Substitutions in a minibinder designed against the copper chaperone PCu(A)C

The target was the copper chaperone PCu(A)C from Rhodoblastus acidophilus.

Target sequence: MQRILPIVFAAALAGSAQAADVQIGGLTIHDPSAKQSPKGADVGAAFMVIDNRGNADRLVAATADNADHVEIHEMAITDGVMKMREMPGGLDIPAGGKVELKPGSYHLMLMGLKQPIAAGATIKGTLTFERAGKVAVDFVTPPAAAK

Starting binder sequence: ELELIGAYILQLGDDEELYYLAIFKEGDKLYLIIYNDDNKVFEFESERDGDTYTFTVDVPDDDDEYSYLARLTVKMRRDKGKLKVEEIEVEPLN

Backbone model:
Amino acid sequence: MQRILPIVFAAALAGSAQAADVQIGGLTIHDPSAKQSPKGADVGAAFMVIDNRGNADRLVAATADNADHVEIHEMAITDGVMKMREMPGGLDIPAGGKVELKPGSYHLMLMGLKQPIAAGATIKGTLTFERAGKVAVDFVTPPAAAK
Amino acid sequence: ELELIGAYILQLGDDEELYYLAIFKEGDKLYLIIYNDDNKVFEFESERDGDTYTFTVDVPDDDDEYSYLARLTVKMRRDKGKLKVEEIEVEPLN
């Protein structure tokens, strides 16, 4: 009486490709992400949350490997009129504060895309802070919505 | 030849759907292209009065007979000798 069928699956495919927090100085960058873009789009958008437990700083530049350049943008509504502009002087990050880059607020615009941003893509780039310096980030695009 | 001089995102409707706006220049004309997530593309040509460029934007809802109407006004600046869009204002018309 013998039989243990020797099918051993050593499935070690446990890798979570989540957007990891990125730290530089007193800054923590949470959930750097990009939005899937439509077919033929020349532009894209990226988002994150910046927590600052240190002195005041300023995000002054960003890069993305799939784009010609990146602009820091603001959207504001005054008396029902939407105003959208580039912030060439950068984005202030107050001491002890949190700044959210999200739709309808501050965000990154990826200009001159080499190709549309696919669902599930990762886009390598950098962020440059006036005080903390430059840090590499991966912008993670959510997978395509199933269903 | 078309030159990309500005790009923006805009939320429309109650569900806050994101639209991409790209502004291109060819000669002394501006073109606005609006993309949404469902591969819809809307194209507009600028109206010019002196140094002011505007677009009348009409983005129909997919399943409704309504359109989101807006006036888009373009403010320009020069950056390293090139014209760039500095700011756009979007005023709803309906």
């Amino acid at each position: 009486m013998q039989r243990i069928l020797p099918i051993v699956f050593a499935a070690a495919l446990a890798g979570s490709a989540q957007a990891a927090d990125v730290q530089i100085g007193g800054l923590t960058i949470h959930d750097p992400s990009a939005k899937q873009s439509p077919k033929g789009a020349d532009v894209g958008a990226a988002f994150m949350v910046i927590d600052n437990r240190g002195n005041a700083d300023r995000l002054v530049a960003a890069t993305a490997d799939n784009a010609d350049h990146v602009e820091i943008h603001e959207m504001a509504i005054t008396d029902g009129v939407m105003k959208m502009r580039e912030m060439p002087g950068g984005l202030d990050i107050p001491a002890g504060g949190k700044v959210e880059l999200k739709p309808g607020s501050y965000h990154l615009m990826l200009m001159g895309l080499k190709q549309p941003i696919a669902a599930g893509a990762t886009i390598k780039g950098t962020l440059t802070f006036e005080r903390a310096g430059k840090v590499a980030v991966d912008f993670v695009t959510p997978p395509a919505a199933a269903k | 030849e078309l030159e990309l001089i500005g790009a923006y995102i805009l939320q429309l409707g109650d569900d806050e759907e994101l639209y991409y706006l790209a502004i291109f220049k060819e000669g002394d004309k501006l073109y606005l292209i609006i993309y949404n997530d469902d591969n819809k593309v809307f194209e507009f040509e600028s109206e010019r009065d002196g140094d002011t460029y505007t677009f009348t934007v009409d983005v129909p809802d997919d399943d409704d007979e309504y359109s989101y109407l807006a006036r888009l006004t373009v403010k320009m600046r020069r950056d390293k000798g090139k014209l760039k869009v500095e700011e756009i204002e979007v005023e709803p018309l309906n």

All structures and outcomes below were predicted by computation, and none was tested in the laboratory.

The first design introduced Y20M and R77F into the starting binder. Tyr20 had rested against target Lys35, Pro38, Val43 and Gly44, and Arg77 had formed a salt bridge with target Glu86. Predicted affinity was essentially unchanged, and the starting binder remained the current lead. Met20 kept those contacts except Lys35, while Phe77 made no stable contact, suggesting that the salt bridge was dispensable.

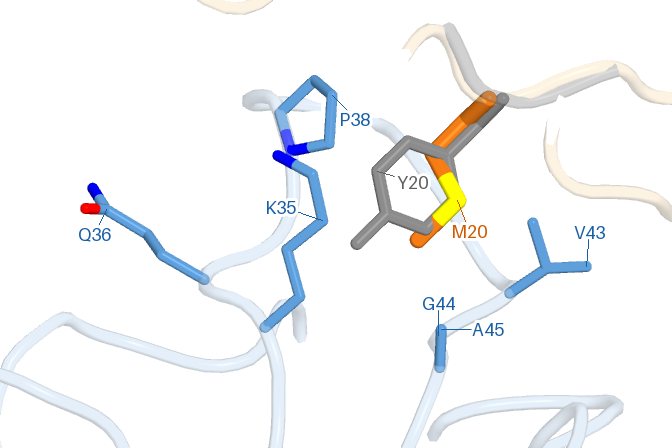
Y20M near target Pro38, Val43 and Gly44, with the old side chain in gray, the new one in orange and target residues in blue. Dashes in these pictures mark polar contacts in a single prediction; the text follows the consensus of the predictions, so the two can differ.

L4A was paired with G6R. Leu4 had lain against target Val43 and Met111, and Gly6 had only grazed Met111. Predicted affinity fell. Arg6 formed salt bridges with target Glu71 and Glu86, but Ala4 lost contact, and the binder's Ala7 lost its backbone hydrogen bond to target His73. The new charge pairs apparently did not offset the reduced packing.

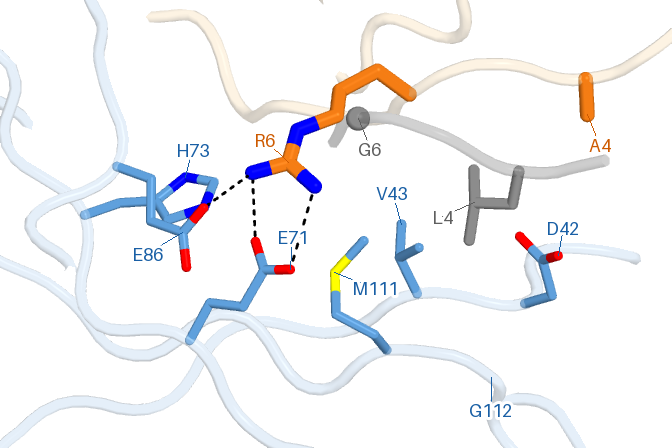
L4A and G6R near target Val43, Glu71, Glu86 and Met111.

Y35N and D37E changed a tyrosine that covered target Pro38 and Ala41 and an aspartate that paired with target Lys35. The combination was predicted to impair binding. Asn35 retained only Pro38, and Glu37 scarcely reached the lysine, so either reduced nonpolar coverage or the lost salt bridge could have been responsible.

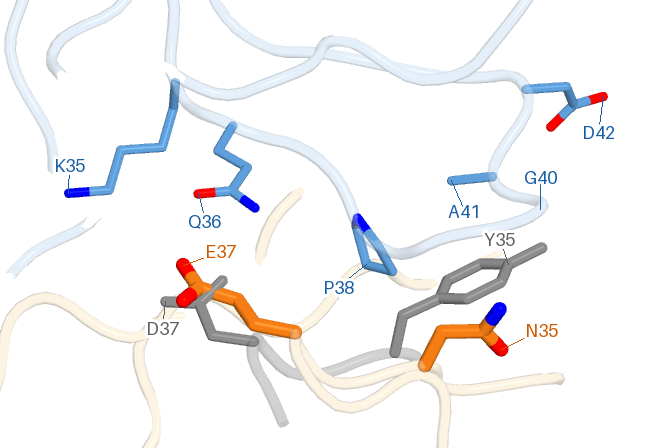
Y35N and D37E near target Lys35, Pro38 and Ala41.

Next came N39A and E87Y. Asn39 had brushed target Pro38 and Lys39, and Glu87 had lain along target Lys83 and Arg85. Predicted affinity held steady. Ala39 settled against Pro38 and Lys39, and Tyr87 kept the glutamate's partners, so an acidic residue seemed unnecessary there.

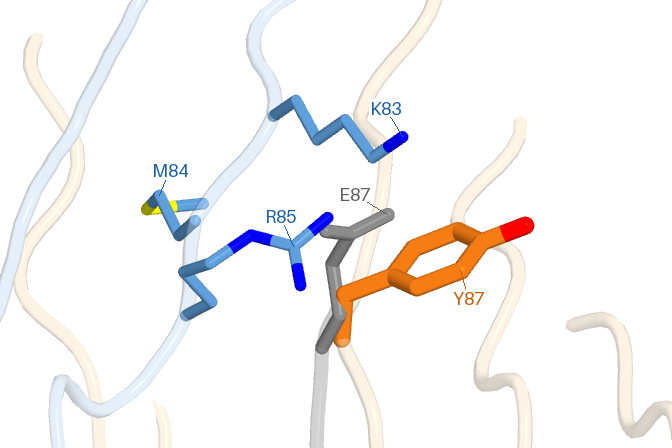
E87Y beside target Lys83 and Arg85.

K84H and E89A replaced residues that formed salt bridges, Lys84 with target Glu71 and Glu86, and Glu89 with target Lys83. There was little effect on predicted binding. His84 had no lasting partner, and Ala89 only skimmed target Val81, Met82 and Lys83. These charge pairs probably contributed little, as is common when water competes for them.

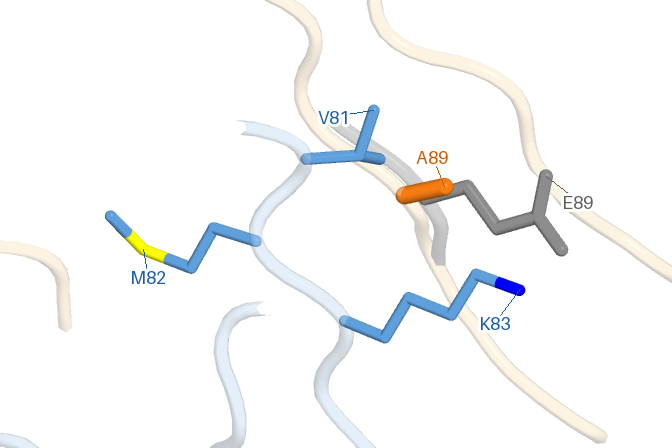
E89A beside target Val81, Met82 and Lys83.

Y35I was combined with I88L. Tyr35 had contacted target Pro38 and Ala41, while Ile88 had packed against target Met84 and hydrogen-bonded to it, backbone to backbone. Predicted affinity rose, and this design became the current lead. Ile35 added target Gly40 to its contacts, Leu88 preserved both interactions with Met84, and the binder's Leu10 also reached Met84. A compact, branched side chain may have suited the target's Pro38 loop, although the two substitutions were not tested separately.

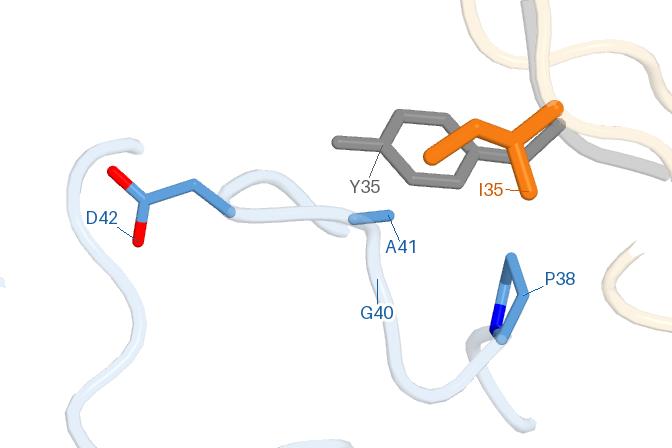
Y35I against target Pro38, Gly40 and Ala41.

I35M and L88W altered the same positions, where Ile35 met target Pro38, Gly40 and Ala41 and Leu88 met target Met84. Predicted affinity fell sharply. Met35 kept only a marginal contact with Pro38. Trp88 retained Met84 and added target Met82, but the binder's Leu10 lost Met84. Poorer coverage of the loop and crowding by the tryptophan were both plausible causes.

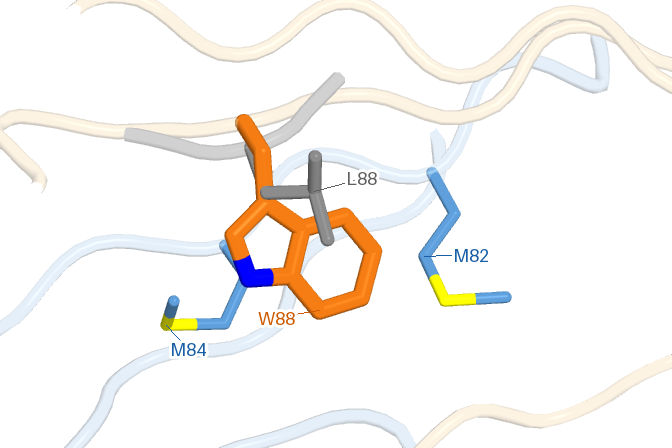
L88W beside target Met82 and Met84.

I9P and N39D were applied to the current lead, in which Ile9 sat against target Ala45, Phe47, His107 and Met109, and Asn39 touched target Pro38 and hydrogen-bonded to the backbone of target Lys39. The pair was predicted to impair binding severely. Pro9 lost Ala45 and Phe47, and Asp39 lost the hydrogen bond. Proline probably filled this largely nonpolar patch poorly and, lacking a backbone NH, may have disturbed its own strand.

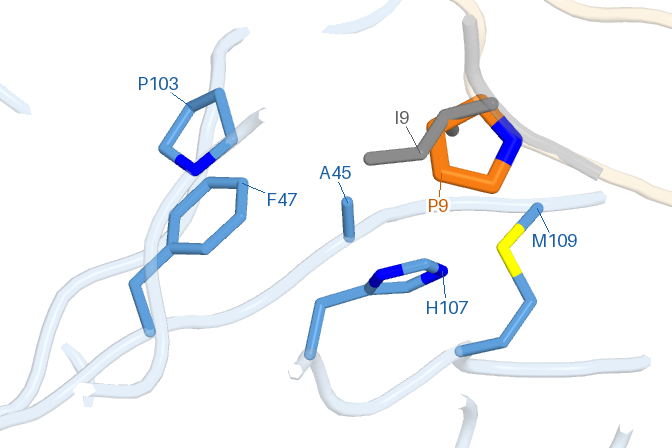
I9P near target Ala45, Phe47, His107 and Met109.

Y8F and I9H changed a tyrosine lying against target His73 and Met84 and the isoleucine on the Phe47 patch. A fall in affinity was predicted. Phe8 kept the tyrosine's partners, whereas His9 touched target Lys35 and Ala45 and left Phe47, His107 and Met109. The more polar ring appeared a poor match for the patch.

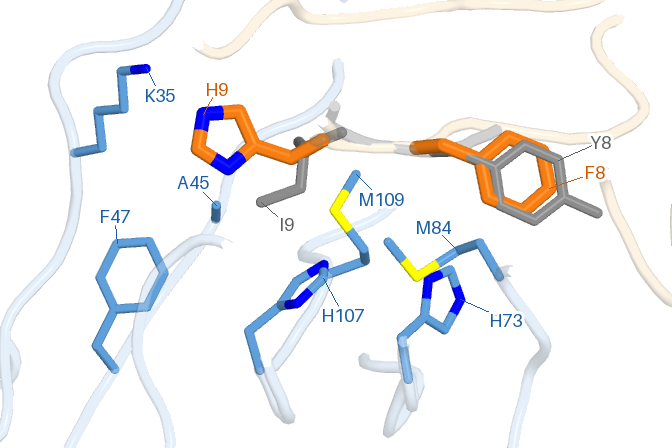
Y8F and I9H near target Ala45, Phe47, His73 and Met84.

In the design with I9T and Y20L, Ile9 was again exchanged, along with a tyrosine that in the current lead touched target Pro38 and Ala41 and hydrogen-bonded to the backbone of target Gln36. Predicted affinity dropped. Thr9 hydrogen-bonded to target His107 and kept Met109 but lost Ala45 and Phe47, while Leu20 contacted only target Lys35. The new polar bond seemingly could not replace the packing lost at both sites.

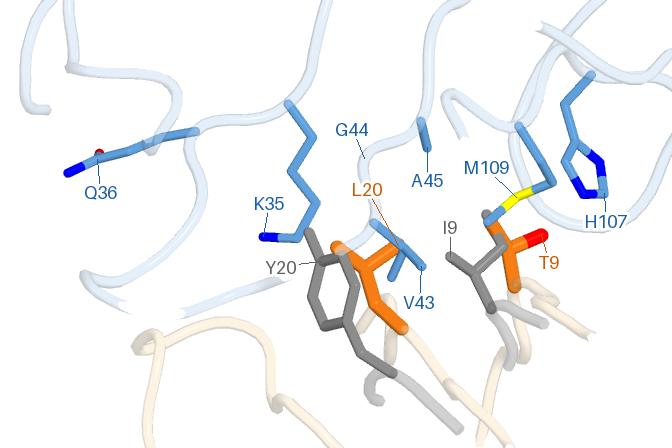
I9T and Y20L near target Lys35, Ala45, His107 and Met109.

A22Q accompanied V90W. Ala22 had made no stable target contact, and Val90 had packed against target Met82 and paired with its backbone. These substitutions were predicted to improve binding and were carried forward in the current lead. Gln22 hydrogen-bonded to the backbone of target Asp42, Trp90 kept both interactions with Met82, and the binder's Leu12 now touched that methionine too. The added bond, fuller burial of Met82, or both may have helped.

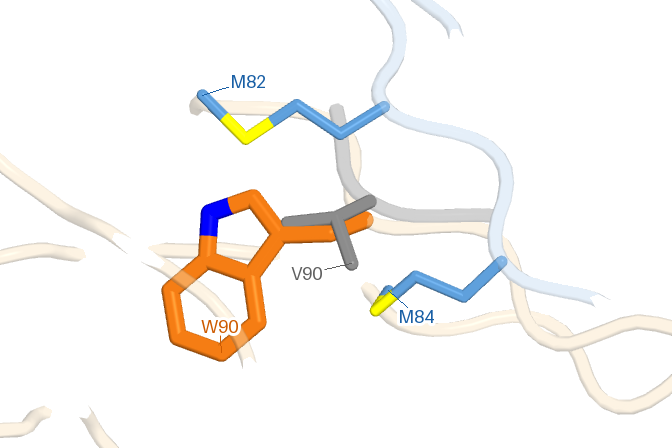
V90W near target Met82 and Met84.

Q22M and L88K replaced the glutamine bonded to target Asp42 and the leucine on target Met84. Predicted affinity fell steeply. Met22 traded the hydrogen bond for packing against target Ala41 and Val43. Lys88 stayed on Met84 and gained a salt bridge with target Glu86, while the binder's Leu12 left target Met82. Losing the bond or placing a charge beside methionine may have outweighed the new contacts.

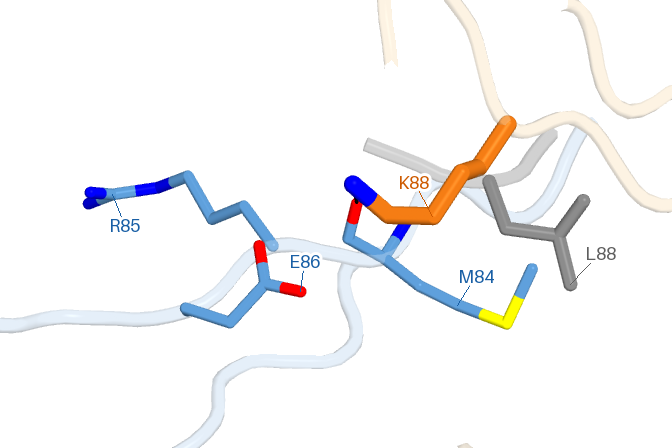
L88K near target Met84 and Glu86.

A7M and E89W enlarged an alanine facing target Val43 and Met111 and a glutamate along target Val81 and Lys83. The design was predicted to impair binding greatly. Both new residues kept the same partners, so the contacts did not explain the result, though limited room at position 7 was one possibility.

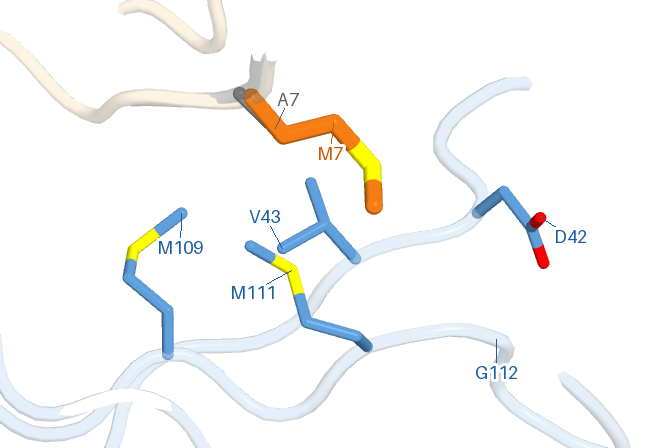
A7M facing target Val43 and Met111.

I9K and I35D exchanged the isoleucines on the target's Phe47 patch and Pro38 loop. Predicted affinity fell drastically. No reliable bound arrangement emerged, so new contacts could not be assigned. Burying charges against these largely nonpolar surfaces was probably costly.

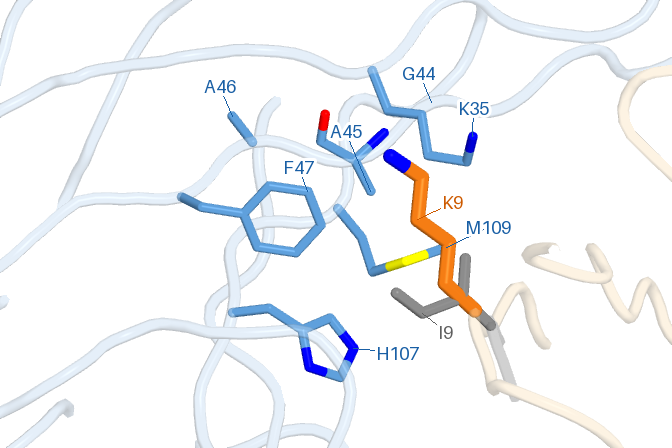
I9K, overlaid on the earlier design's pose, near target Ala45, Phe47, His107 and Met109.

A7L was tested with N39S. Ala7 had faced target Val43 and Met111, and Asn39 had touched target Pro38 and Lys39, bonding to the latter's backbone. A large loss of affinity was predicted. Leu7 kept the alanine's partners and Ser39 kept the bond but lost Pro38, while the binder's Ile9 lost target Ala45 and Phe47. Extra bulk at position 7 may have pushed the strand away, consistent with the A7M design.

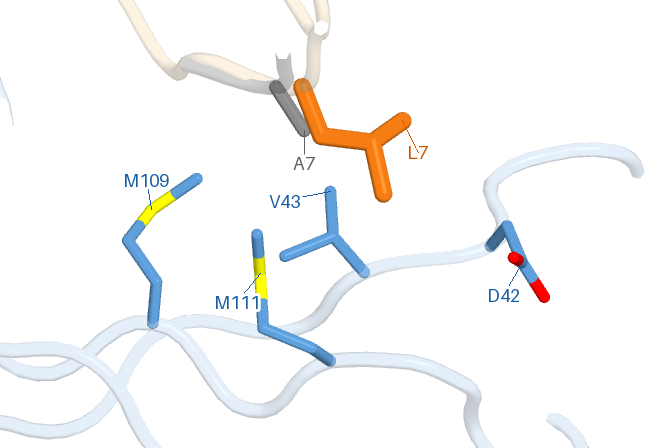
A7L facing target Val43 and Met111.

Q11P and E89Q changed residues resting on target Pro103 and on target Val81 and Lys83, respectively. Predicted binding stayed about level. Pro11 kept Pro103 and added target Met75 and Gly104, with no evident benefit. Gln89 retained the glutamate's partners, again suggesting that charge mattered little there.

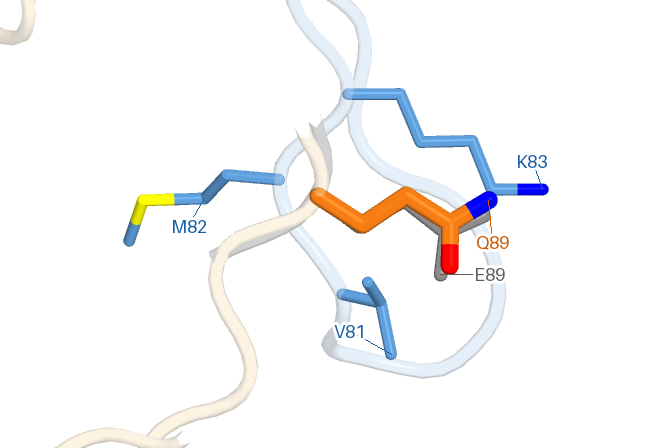
E89Q beside target Val81 and Lys83.

Y8F returned with S67I. Tyr8 had contacted target His73 and Met84, whereas Ser67 had no stable target contact. Predicted affinity barely moved. Phe8 kept both partners and added target Arg85, and Ile67 made no lasting contact. The hydroxyl thus seemed expendable, pointing to I9H as the likelier cause of the earlier decline with Y8F.

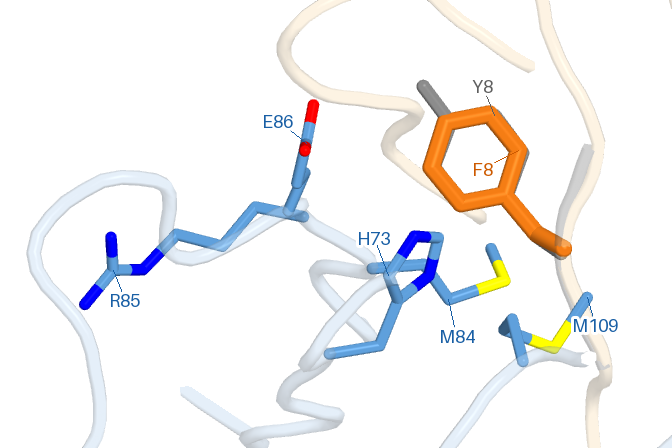
Y8F near target His73, Met84 and Arg85.

E16G was paired with E89Q. Glu16, in a binder loop, had grazed target Lys35, and Glu89 had lain along target Val81 and Lys83. No appreciable change in affinity was predicted. Gly16 made no stable contact and Gln89 kept both partners, so neither charge appeared important.

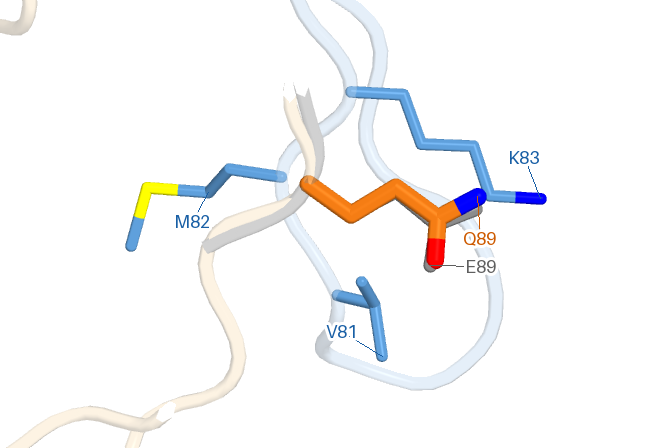
E89Q alongside target Val81, Met82 and Lys83.

The best design overall carried A22Q, Y35I, I88L and V90W. Its interface was modelled with confidence, and its predicted affinity was far above that of the starting binder.

Final binder sequence: ELELIGAYILQLGDDEELYYLQIFKEGDKLYLIIINDDNKVFEFESERDGDTYTFTVDVPDDDDEYSYLARLTVKMRRDKGKLKVEELEWEPLN

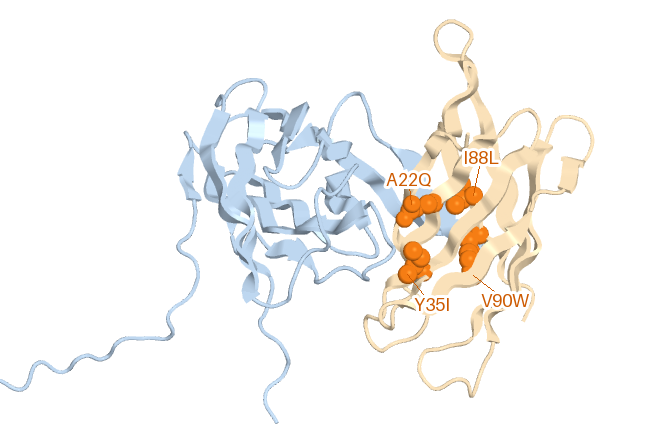
The final complex, with the target in pale blue, the binder in pale orange and side chains that differ from the start as orange spheres.

For this target, the predictions favored well-fitted nonpolar side chains supported by backbone hydrogen bonds, although paired substitutions left individual contributions uncertain. On the binder's first strand, they favored a small residue at position 7 facing target Val43 and Met111, an aromatic ring at 8 against target His73 and Met84, and isoleucine at 9 on target Ala45, Phe47, His107 and Met109. Around the target's Pro38 loop, they favored Ile35, with Gln22 bonding to the backbone of target Asp42. On the binder's last strand, they favored Leu88 and Trp90, which paired with the backbones of target Met84 and Met82 and covered their side chains. Salt bridges from binder positions 77, 84 and 89 appeared optional. The predictions disfavored designs with bulk at position 7, proline or polar residues at 9, asparagine, aspartate or methionine at 35, or tryptophan or lysine at 88.